Substitutions in a nanobody against a DUF2384 domain-containing protein

The target was a DUF2384 domain-containing protein from a Chloroflexota bacterium.

Target sequence: MSPATAVQSQAVRRLTQVMHDTSIDATGMARILDRDPKTVQRWLRHETEPRWEVREVVLSLNVVLERLAGVIDPASAEDWLFTPVPSLGHERPVELIRDGRARDVLNLIDALSEGVFV

Starting nanobody, numbered sequentially along the chain: EVQLQESGGGLVQAGGSLRLSCAASGSIKFIFNMGWYRQAPGKQREVVAVIAVNGRAKYVDSVKGRFTISRDNAKNTVYLQMNSLKPEDTAVYYCNVLVMGDSIYPEWGKGTLVTVSS

Predicted complex (target, then binder):
């Protein structure tokens, strides 16, 4: 197994666990990733692998959702991703994650954990 | 819209105790941190205590060991138990919550007066 294939398989395995922990189904995950639900289902069945650009977004999403679980009720996580945040110029966390700006989202989550208001 | 209602303020002699309560109501998807701030006449509003969803609390040094913040997530209510009160604690106490509604924003209570006499 090449290093790239190992990272790809790990990303999908972690996504499966995150979906279980948050109760986000394949349709919800497709909505978050802006992808066709059938495409996401094929990843989850290991029938195809996400391209490297999408894989990076999936890895970032996994990290975001795992850290968010310490701050917000997991059932509210999808709603949170789609809720505008004034301190981020009224952008939604999901948009930032899709655009490669997951670091800004993680900084926001860390601020929420520390009791700093946003 | 979210409304905050503080209660429990009043006049107390030095060395006495008070318990403040603040209940949040309205269109609430989730409440992150809850806290108590205070403002003495002619002074800037200062943090007193903040409590995260998981119960982790932080206090300003001047109240450590005397004040205890707690929350009841089922009732969307935050409490401040104030023991060994000093005249320096005299202030208007404000409830503050970080709320998820249509966006993520801080909401403030109207305040409750605590007066500690010598």
């Amino acid at each position: 197994m090449s290093p790239a294939t190992a990272v790809q398989s790990q990303a999908v395995r972690r996504l499966t666990q995150v979906m279980h922990d948050t109760s986000i189904d394949a349709t919800g995950m497709a909505r978050i990733l802006d992808r066709d639900p059938k495409t996401v289902q094929r990843w989850l069945r290991h029938e195809t692998e996400p391209r490297w650009e999408v894989r990076e977004v999936v890895l970032s999403l996994n990290v975001v959702l795992e850290r968010l679980a310490g701050v917000i009720d997991p059932a509210s996580a999808e709603d949170w991703l789609f809720t505008p945040v004034p301190s981020l110029g009224h952008e939604r966390p999901v948009e930032l994650i899709r655009d490669g700006r997951a670091r800004d989202v993680l900084n926001l989550i860390d601020a929420l954990s520390e009791g700093v208001f946003v | 819209e979210v409304q905050l209602q503080e209660s429990g303020g009043g006049l107390v002699q030095a060395g006495g105790s008070l318990r403040l309560s603040c209940a949040a109501s309205g269109s609430i998807k989730f409440i992150f941190n809850m806290g108590w701030y205070r403002q003495a006449p002619g002074k800037q509003r200062e943090v007193v205590a903040v409590i995260a969803v998981n119960g982790r609390a932080k206090y300003v040094d001047s109240v450590k060991g005397r004040f205890t913040i707690s929350r009841d997530n089922a009732k969307n209510t935050v409490y401040l138990q104030m023991n060994s009160l000093k005249p320096e604690d005299t202030a208007v106490y404000y409830c503050n919550v970080l709320v998820m509604g249509d966006s993520i924003y801080p909401e403030w209570g109207k305040g409750t007066l605590v007066t500690v006499s010598s």

All structures here were computed, so every effect on binding is a prediction and not a measurement.

1. The first mutant had valine in place of Ile31, a CDR1 residue with no steady hold on the target. The modelled interface was essentially unchanged. Valine made no lasting contact either, which probably explains the tie, although the binder's Leu98 slipped away from target Leu112 and Val118. The starting design remained the current lead.

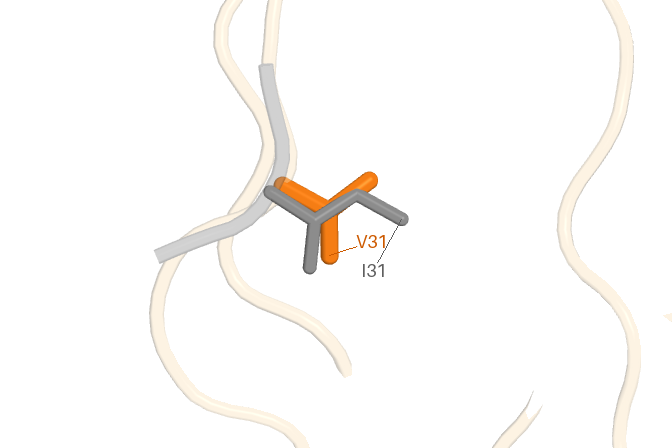
Valine in place of Ile31, with no target residue near enough to draw; close-ups show the old side chain gray, the new one orange and any target residues blue. Here and below, any dashes link polar atoms that lie close in one sampled model; the discussion ignores those that don't recur across predictions.

2. Leucine was put in place of Phe30, which lay in CDR1 against target Ile72 and Asp73. The prediction came out about level. Leucine kept Ile72 but not Asp73, while the binder's Ser103 picked up target Pro86 and its Leu98 left Val118. An aromatic ring seemed dispensable here in this pose.

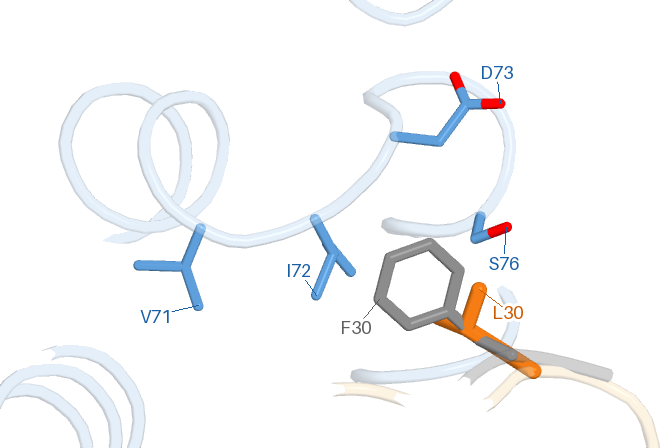
Leucine in place of Phe30, with target Val71, Ile72, Asp73 and Ser76.

3. Next came serine in place of Asn96, a CDR3 residue resting on target Phe117. The modelled interaction held steady. Serine still reached Phe117, so either small polar side chain apparently served. Elsewhere, the binder's Phe30 gained target Ser76 and its Leu98 lost Val118.

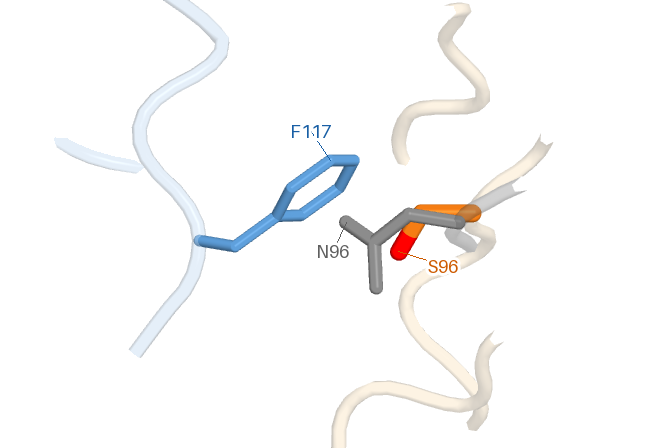
Serine in place of Asn96, beside target Phe117.

4. This mutant carried methionine in place of Phe30, the neighbor of target Ile72 and Asp73. Predicted binding stayed much the same. Methionine retained both and extended to Ser76. As with leucine, a sizeable hydrophobic side chain seemed enough to cover Ile72.

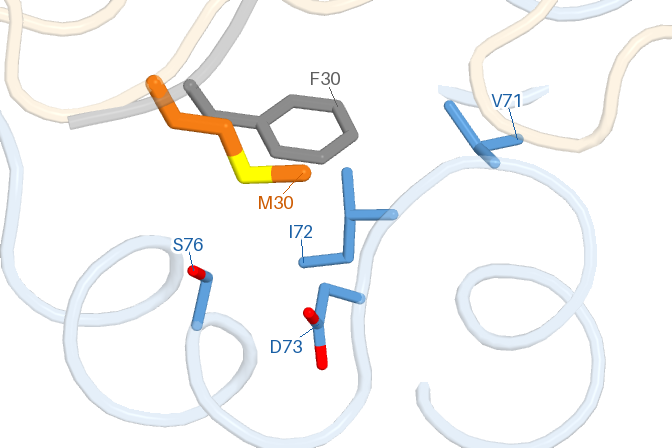
Methionine in place of Phe30, with target Val71, Ile72, Asp73 and Ser76.

5. Phenylalanine went in place of Asn33, a CDR1 residue that hydrogen-bonded to the backbone of target Leu112 and lay against Gly115. The mutant tied with the current lead. The ring gave up the hydrogen bond but touched Gly115 and Phe117. The binder's Ile104 also reached Phe117, while its Leu98 lost Leu112 and Val118. Gains and losses may have cancelled.

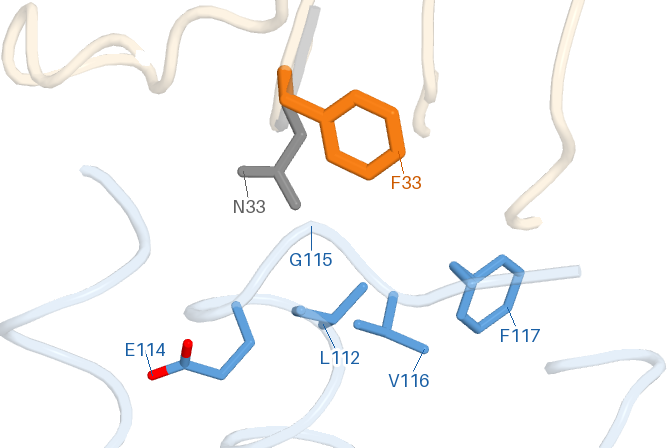
Phenylalanine in place of Asn33, with target Leu112, Gly115 and Phe117 among the residues drawn.

6. Histidine was tried in place of Met100, which sat in CDR3 against target Asp79, Trp80 and Thr83. The modelled interface deteriorated. No reliable binding arrangement emerged, so the new contacts could not be read. Perhaps a stiff ring fitted poorly where a flexible chain had been.

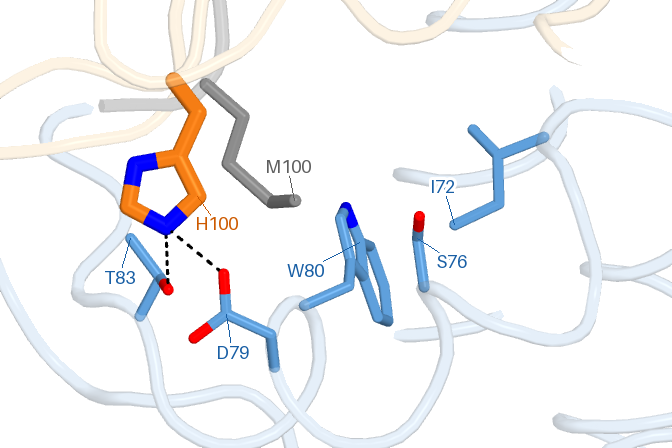
Histidine in place of Met100, with target Ile72, Ser76, Asp79, Trp80 and Thr83.

7. The following mutant had phenylalanine in place of Lys29, a CDR1 residue that only grazed target Ser76. It came out far behind in the prediction. The complex could not be modelled with confidence, and so faint an original contact did not explain the drop. Losing the positive charge or disturbing the loop may have mattered.

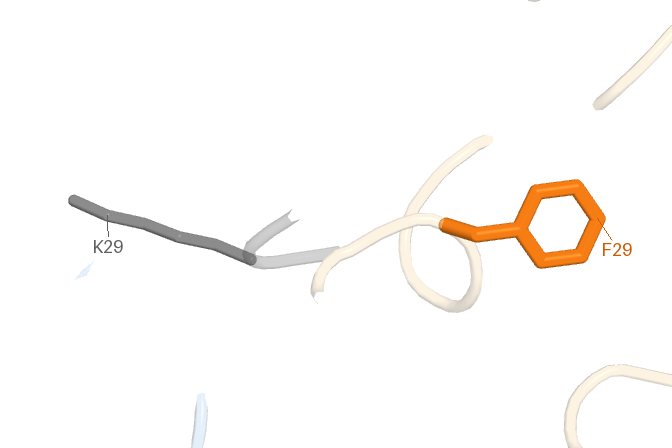
Phenylalanine in place of Lys29, laid onto the earlier design's pose, with no target residue near enough to draw.

8. Histidine was put in place of Asn33, the residue bonded to the target's Leu112 backbone and touching Gly115. The modelled interaction was about as strong as before. Histidine preserved the hydrogen bond and lay against both residues. Since phenylalanine had also been tolerated, that bond appeared optional. The starting design was still the current lead.

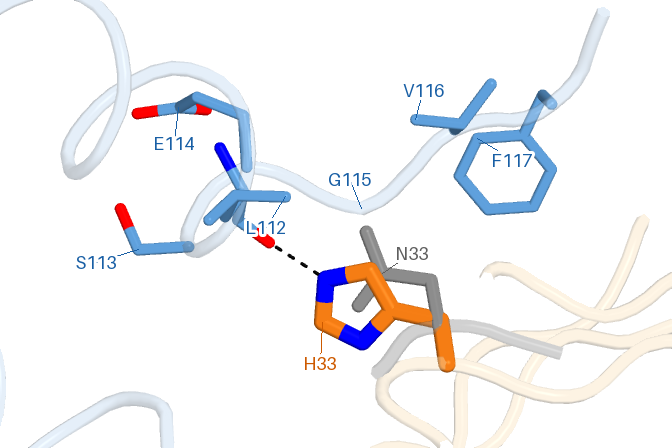
Histidine in place of Asn33, with the target stretch from Leu112 to Phe117.

9. Then came aspartate in place of Ser103, a CDR3 residue brushing target Thr83, Pro84 and Pro86. The modelled interface improved, and this mutant became the current lead. Aspartate settled against Pro86, and the whole pose shifted. The binder's Phe30 left target Asp73 for Ser76, Asp79 and Trp80, its Phe32 lost Trp80, and its Lys58 lost a hydrogen bond to the Glu114 backbone. With no salt bridge evident for the aspartate, the gain plausibly came from this reseating.

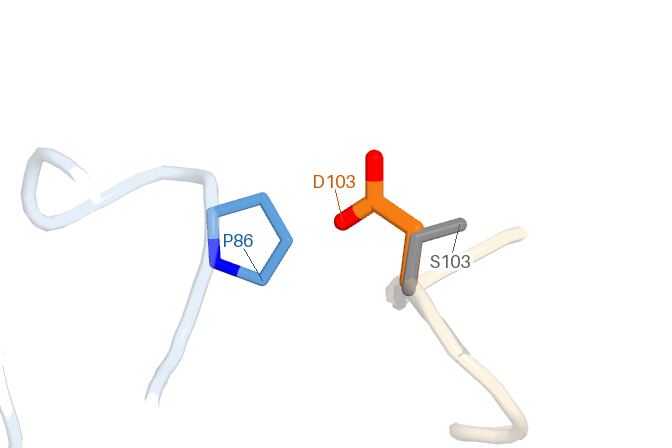
Aspartate in place of Ser103 beside target Pro86, with the old binder laid onto the new pose.

10. With Asp103 carried forward, glutamate went in place of Val53, which lay in CDR2 against target Gly70, Val71 and Ile72. The substitution was predicted to weaken binding sharply. No dependable pose was found. A longer, charged side chain probably suited this close, nonpolar surface badly, particularly with the target's acidic Asp73 nearby.

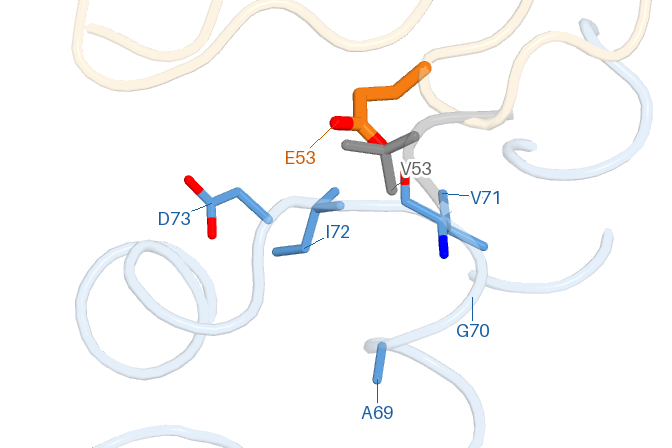
Glutamate in place of Val53, with the target stretch from Ala69 to Asp73.

11. Another mutant had glycine in place of Val53, again the residue against target Gly70, Val71 and Ile72. It came out ahead in the prediction and took over as the current lead. Glycine only skimmed Val71, Ile72 and Asp73, so added packing at this position was not the reason. Removing the side chain may have relieved crowding or let CDR2 bend more comfortably.

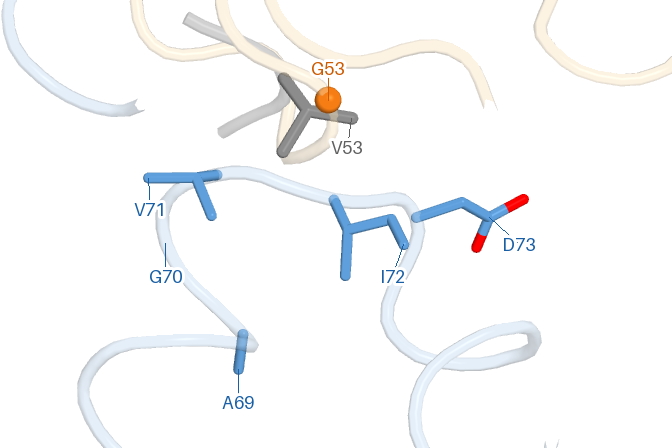
Glycine in place of Val53, with the target stretch from Ala69 to Asp73.

12. On the design bearing Asp103 and Gly53, histidine was tried in place of Phe32, a CDR1 residue nestled against target Ile72 and Leu112. The modelled interaction got much weaker, and the nanobody's placement became uncertain. Histidine is smaller and more polar than phenylalanine, and likely made a poor partner for those hydrophobic side chains.

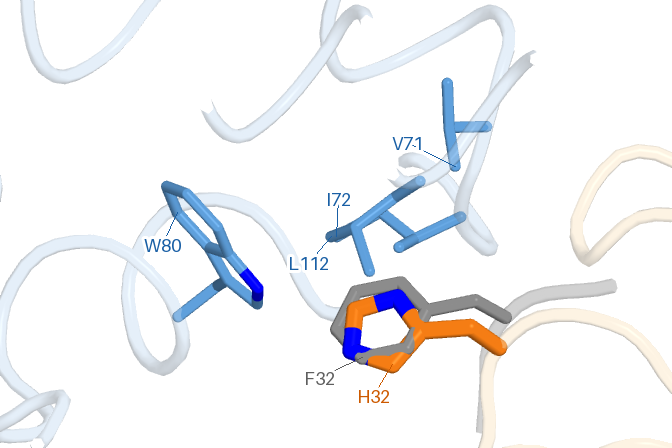
Histidine in place of Phe32, with target Val71, Ile72, Trp80 and Leu112.

13. Glutamine was put in place of Met100, which by now rested on target Val85. The substitution was predicted to strengthen binding, and it joined Asp103 and Gly53 in the current lead. Glutamine formed a hydrogen bond to target Trp80. It may have succeeded by pairing methionine's flexible reach with a polar tip, although the stiffer histidine had been tested only before the pose shifted.

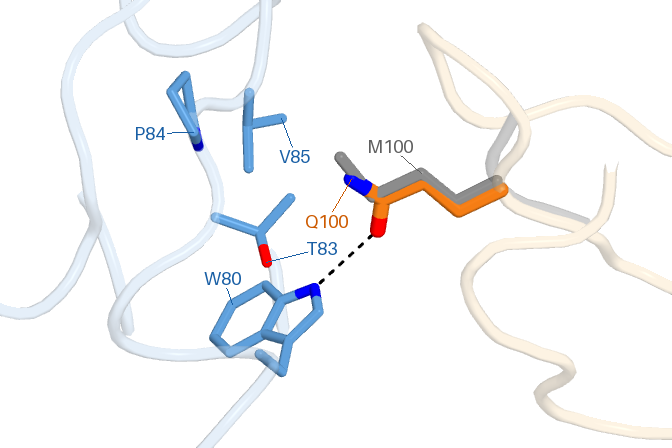
Glutamine in place of Met100, with target Trp80, Thr83, Pro84 and Val85.

14. Methionine went in place of Gly53, which lightly touched the target from Val71 to Pro74. This mutant fell behind in the prediction. Methionine pressed against Val71, Ile72 and Asp73, and the binder's Asn33 and Val47 gained a hydrogen bond to the Ser113 backbone and contact with Phe117, respectively. However, its Phe30 lost Ile72, and its framework Asn73 lost both packing and hydrogen bonding with target Asp73. Bulk here seemed to pry neighboring contacts apart, consistent with glycine's advantage over valine.

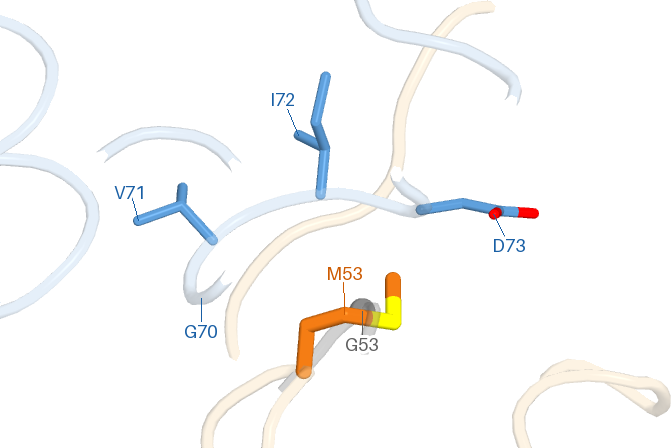
Methionine in place of Gly53, with target Gly70, Val71, Ile72 and Asp73.

15. Valine in place of Ile31 was tested again, now that the isoleucine grazed target Val71 and Ile72. The modelled interface neither improved nor deteriorated. Valine kept just a faint touch on Ile72, suggesting that this position contributed little in either pose.

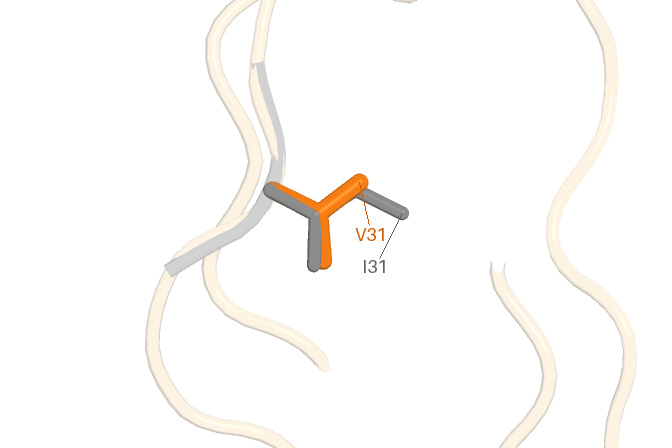
Valine in place of Ile31 on the later design, with no target residue near enough to draw.

16. Leucine was tried in place of Asn54, a CDR2 residue that hydrogen-bonded to the backbone of target Ala69 and lay against Ala69, Gly70 and Pro74. The modelled interaction got weaker. Leucine covered the same residues, but its side chain could not make the hydrogen bond. As the two are similar in size, that missing bond was the likely cause.

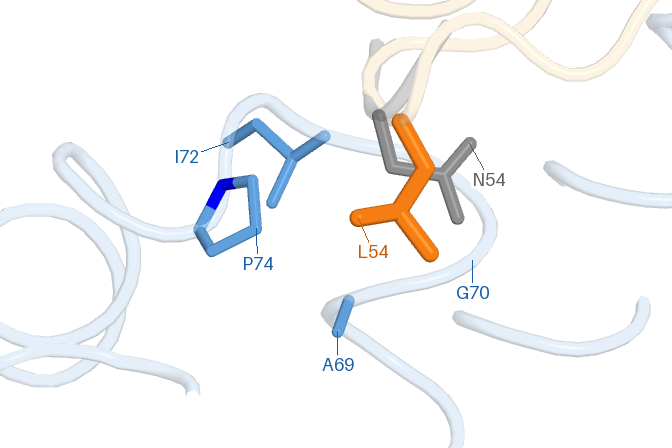
Leucine in place of Asn54, with target Ala69, Gly70, Ile72 and Pro74.

17. This mutant carried histidine in place of Pro106, which sat in CDR3 against target Phe117 and Val118. The prediction showed no real change. Histidine turned instead to Gly115, touching it and hydrogen-bonding to its backbone. The binder's Val47 and Val50 gained Phe117, and its Phe32 gained Trp80. It looked like an even trade, and proline stayed.

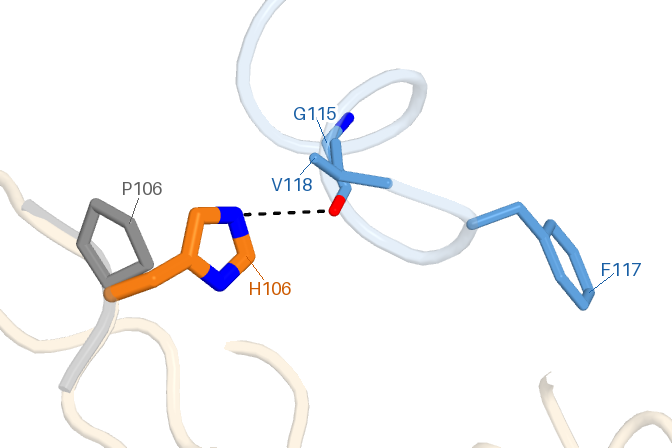
Histidine in place of Pro106, with target Gly115, Phe117 and Val118.

18. Aspartate went in place of Lys29, which now just reached target Thr83. The modelled interface deteriorated. Aspartate found no steady partner, and the binder's Asp103 lost target Pro86. Both replacements at position 29 had removed a positive charge, so lysine may have offered a longer-range attraction to acidic target residues such as Asp79, though no direct contact showed this.

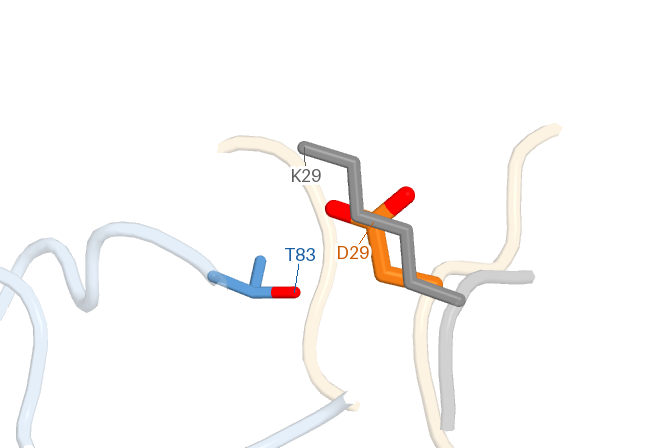
Aspartate in place of Lys29, near target Thr83.

19. Glutamate was put in place of Asp102, a CDR3 residue in glancing contact with target Pro86. Predicted binding was about the same. Glutamate was equally peripheral, although the binder's Phe32 gained target Trp80. Lengthening the side chain while keeping its charge apparently mattered little, and aspartate was retained.

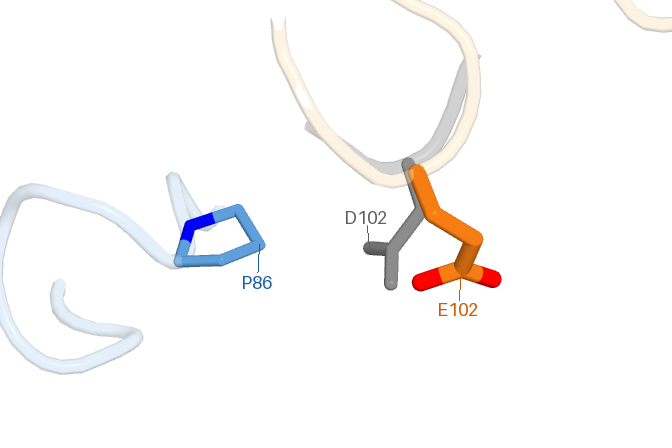
Glutamate in place of Asp102, near target Pro86.

The best design overall combined aspartate in place of Ser103, glycine in place of Val53 and glutamine in place of Met100. It came out far ahead of the starting nanobody in the prediction, with a confidently modelled interface.

Final sequence: EVQLQESGGGLVQAGGSLRLSCAASGSIKFIFNMGWYRQAPGKQREVVAVIAGNGRAKYVDSVKGRFTISRDNAKNTVYLQMNSLKPEDTAVYYCNVLVQGDDIYPEWGKGTLVTVSS

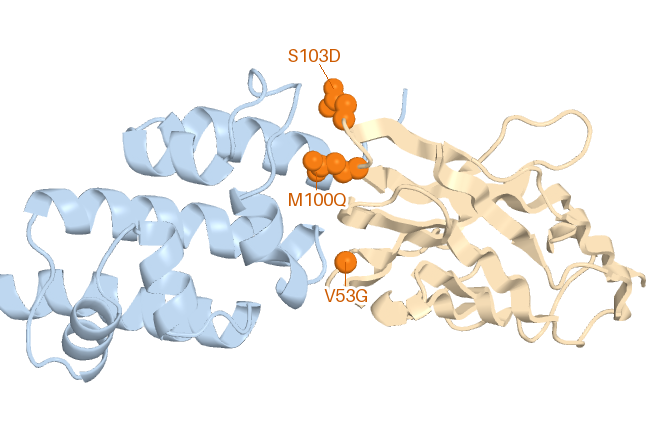
The whole final complex, with the target pale blue, the binder pale orange and the side chains that differ from the start as orange spheres.

What did this target want from a binder? The predictions favored hydrophobic cover for its nonpolar surface. The binder's Phe32 lay on target Val71, Ile72 and Leu112, while Phe30 spanned Ile72, Ser76, Asp79, Trp80 and Thr83. Leucine and methionine could stand in at position 30, but were tested only in the original pose. In CDR3, Leu98 met target Leu112 and Phe117, Ile104 met Leu108 and Leu112, and Pro106 met Phe117 and Val118, though positions 98 and 104 were never varied.

Around that core, the predictions favored well-placed polar side chains on the binder: Asn54 bonding to the target's Ala69 backbone, Gln100 bonding to Trp80, and Asp103 resting on Pro86. Framework Asn73, also never varied, bonded to target Asp73. Position 53 did best with no side chain at all, and position 29 with its original lysine. Binder positions 31, 33, 96, 102 and 106 tolerated the substitutions tried without benefiting.

The predictions argued against bulk or negative charge at binder position 53, histidine at 32 or, in the original pose, at 100, loss of the hydrogen-bonding side chain at 54, and phenylalanine or aspartate at 29.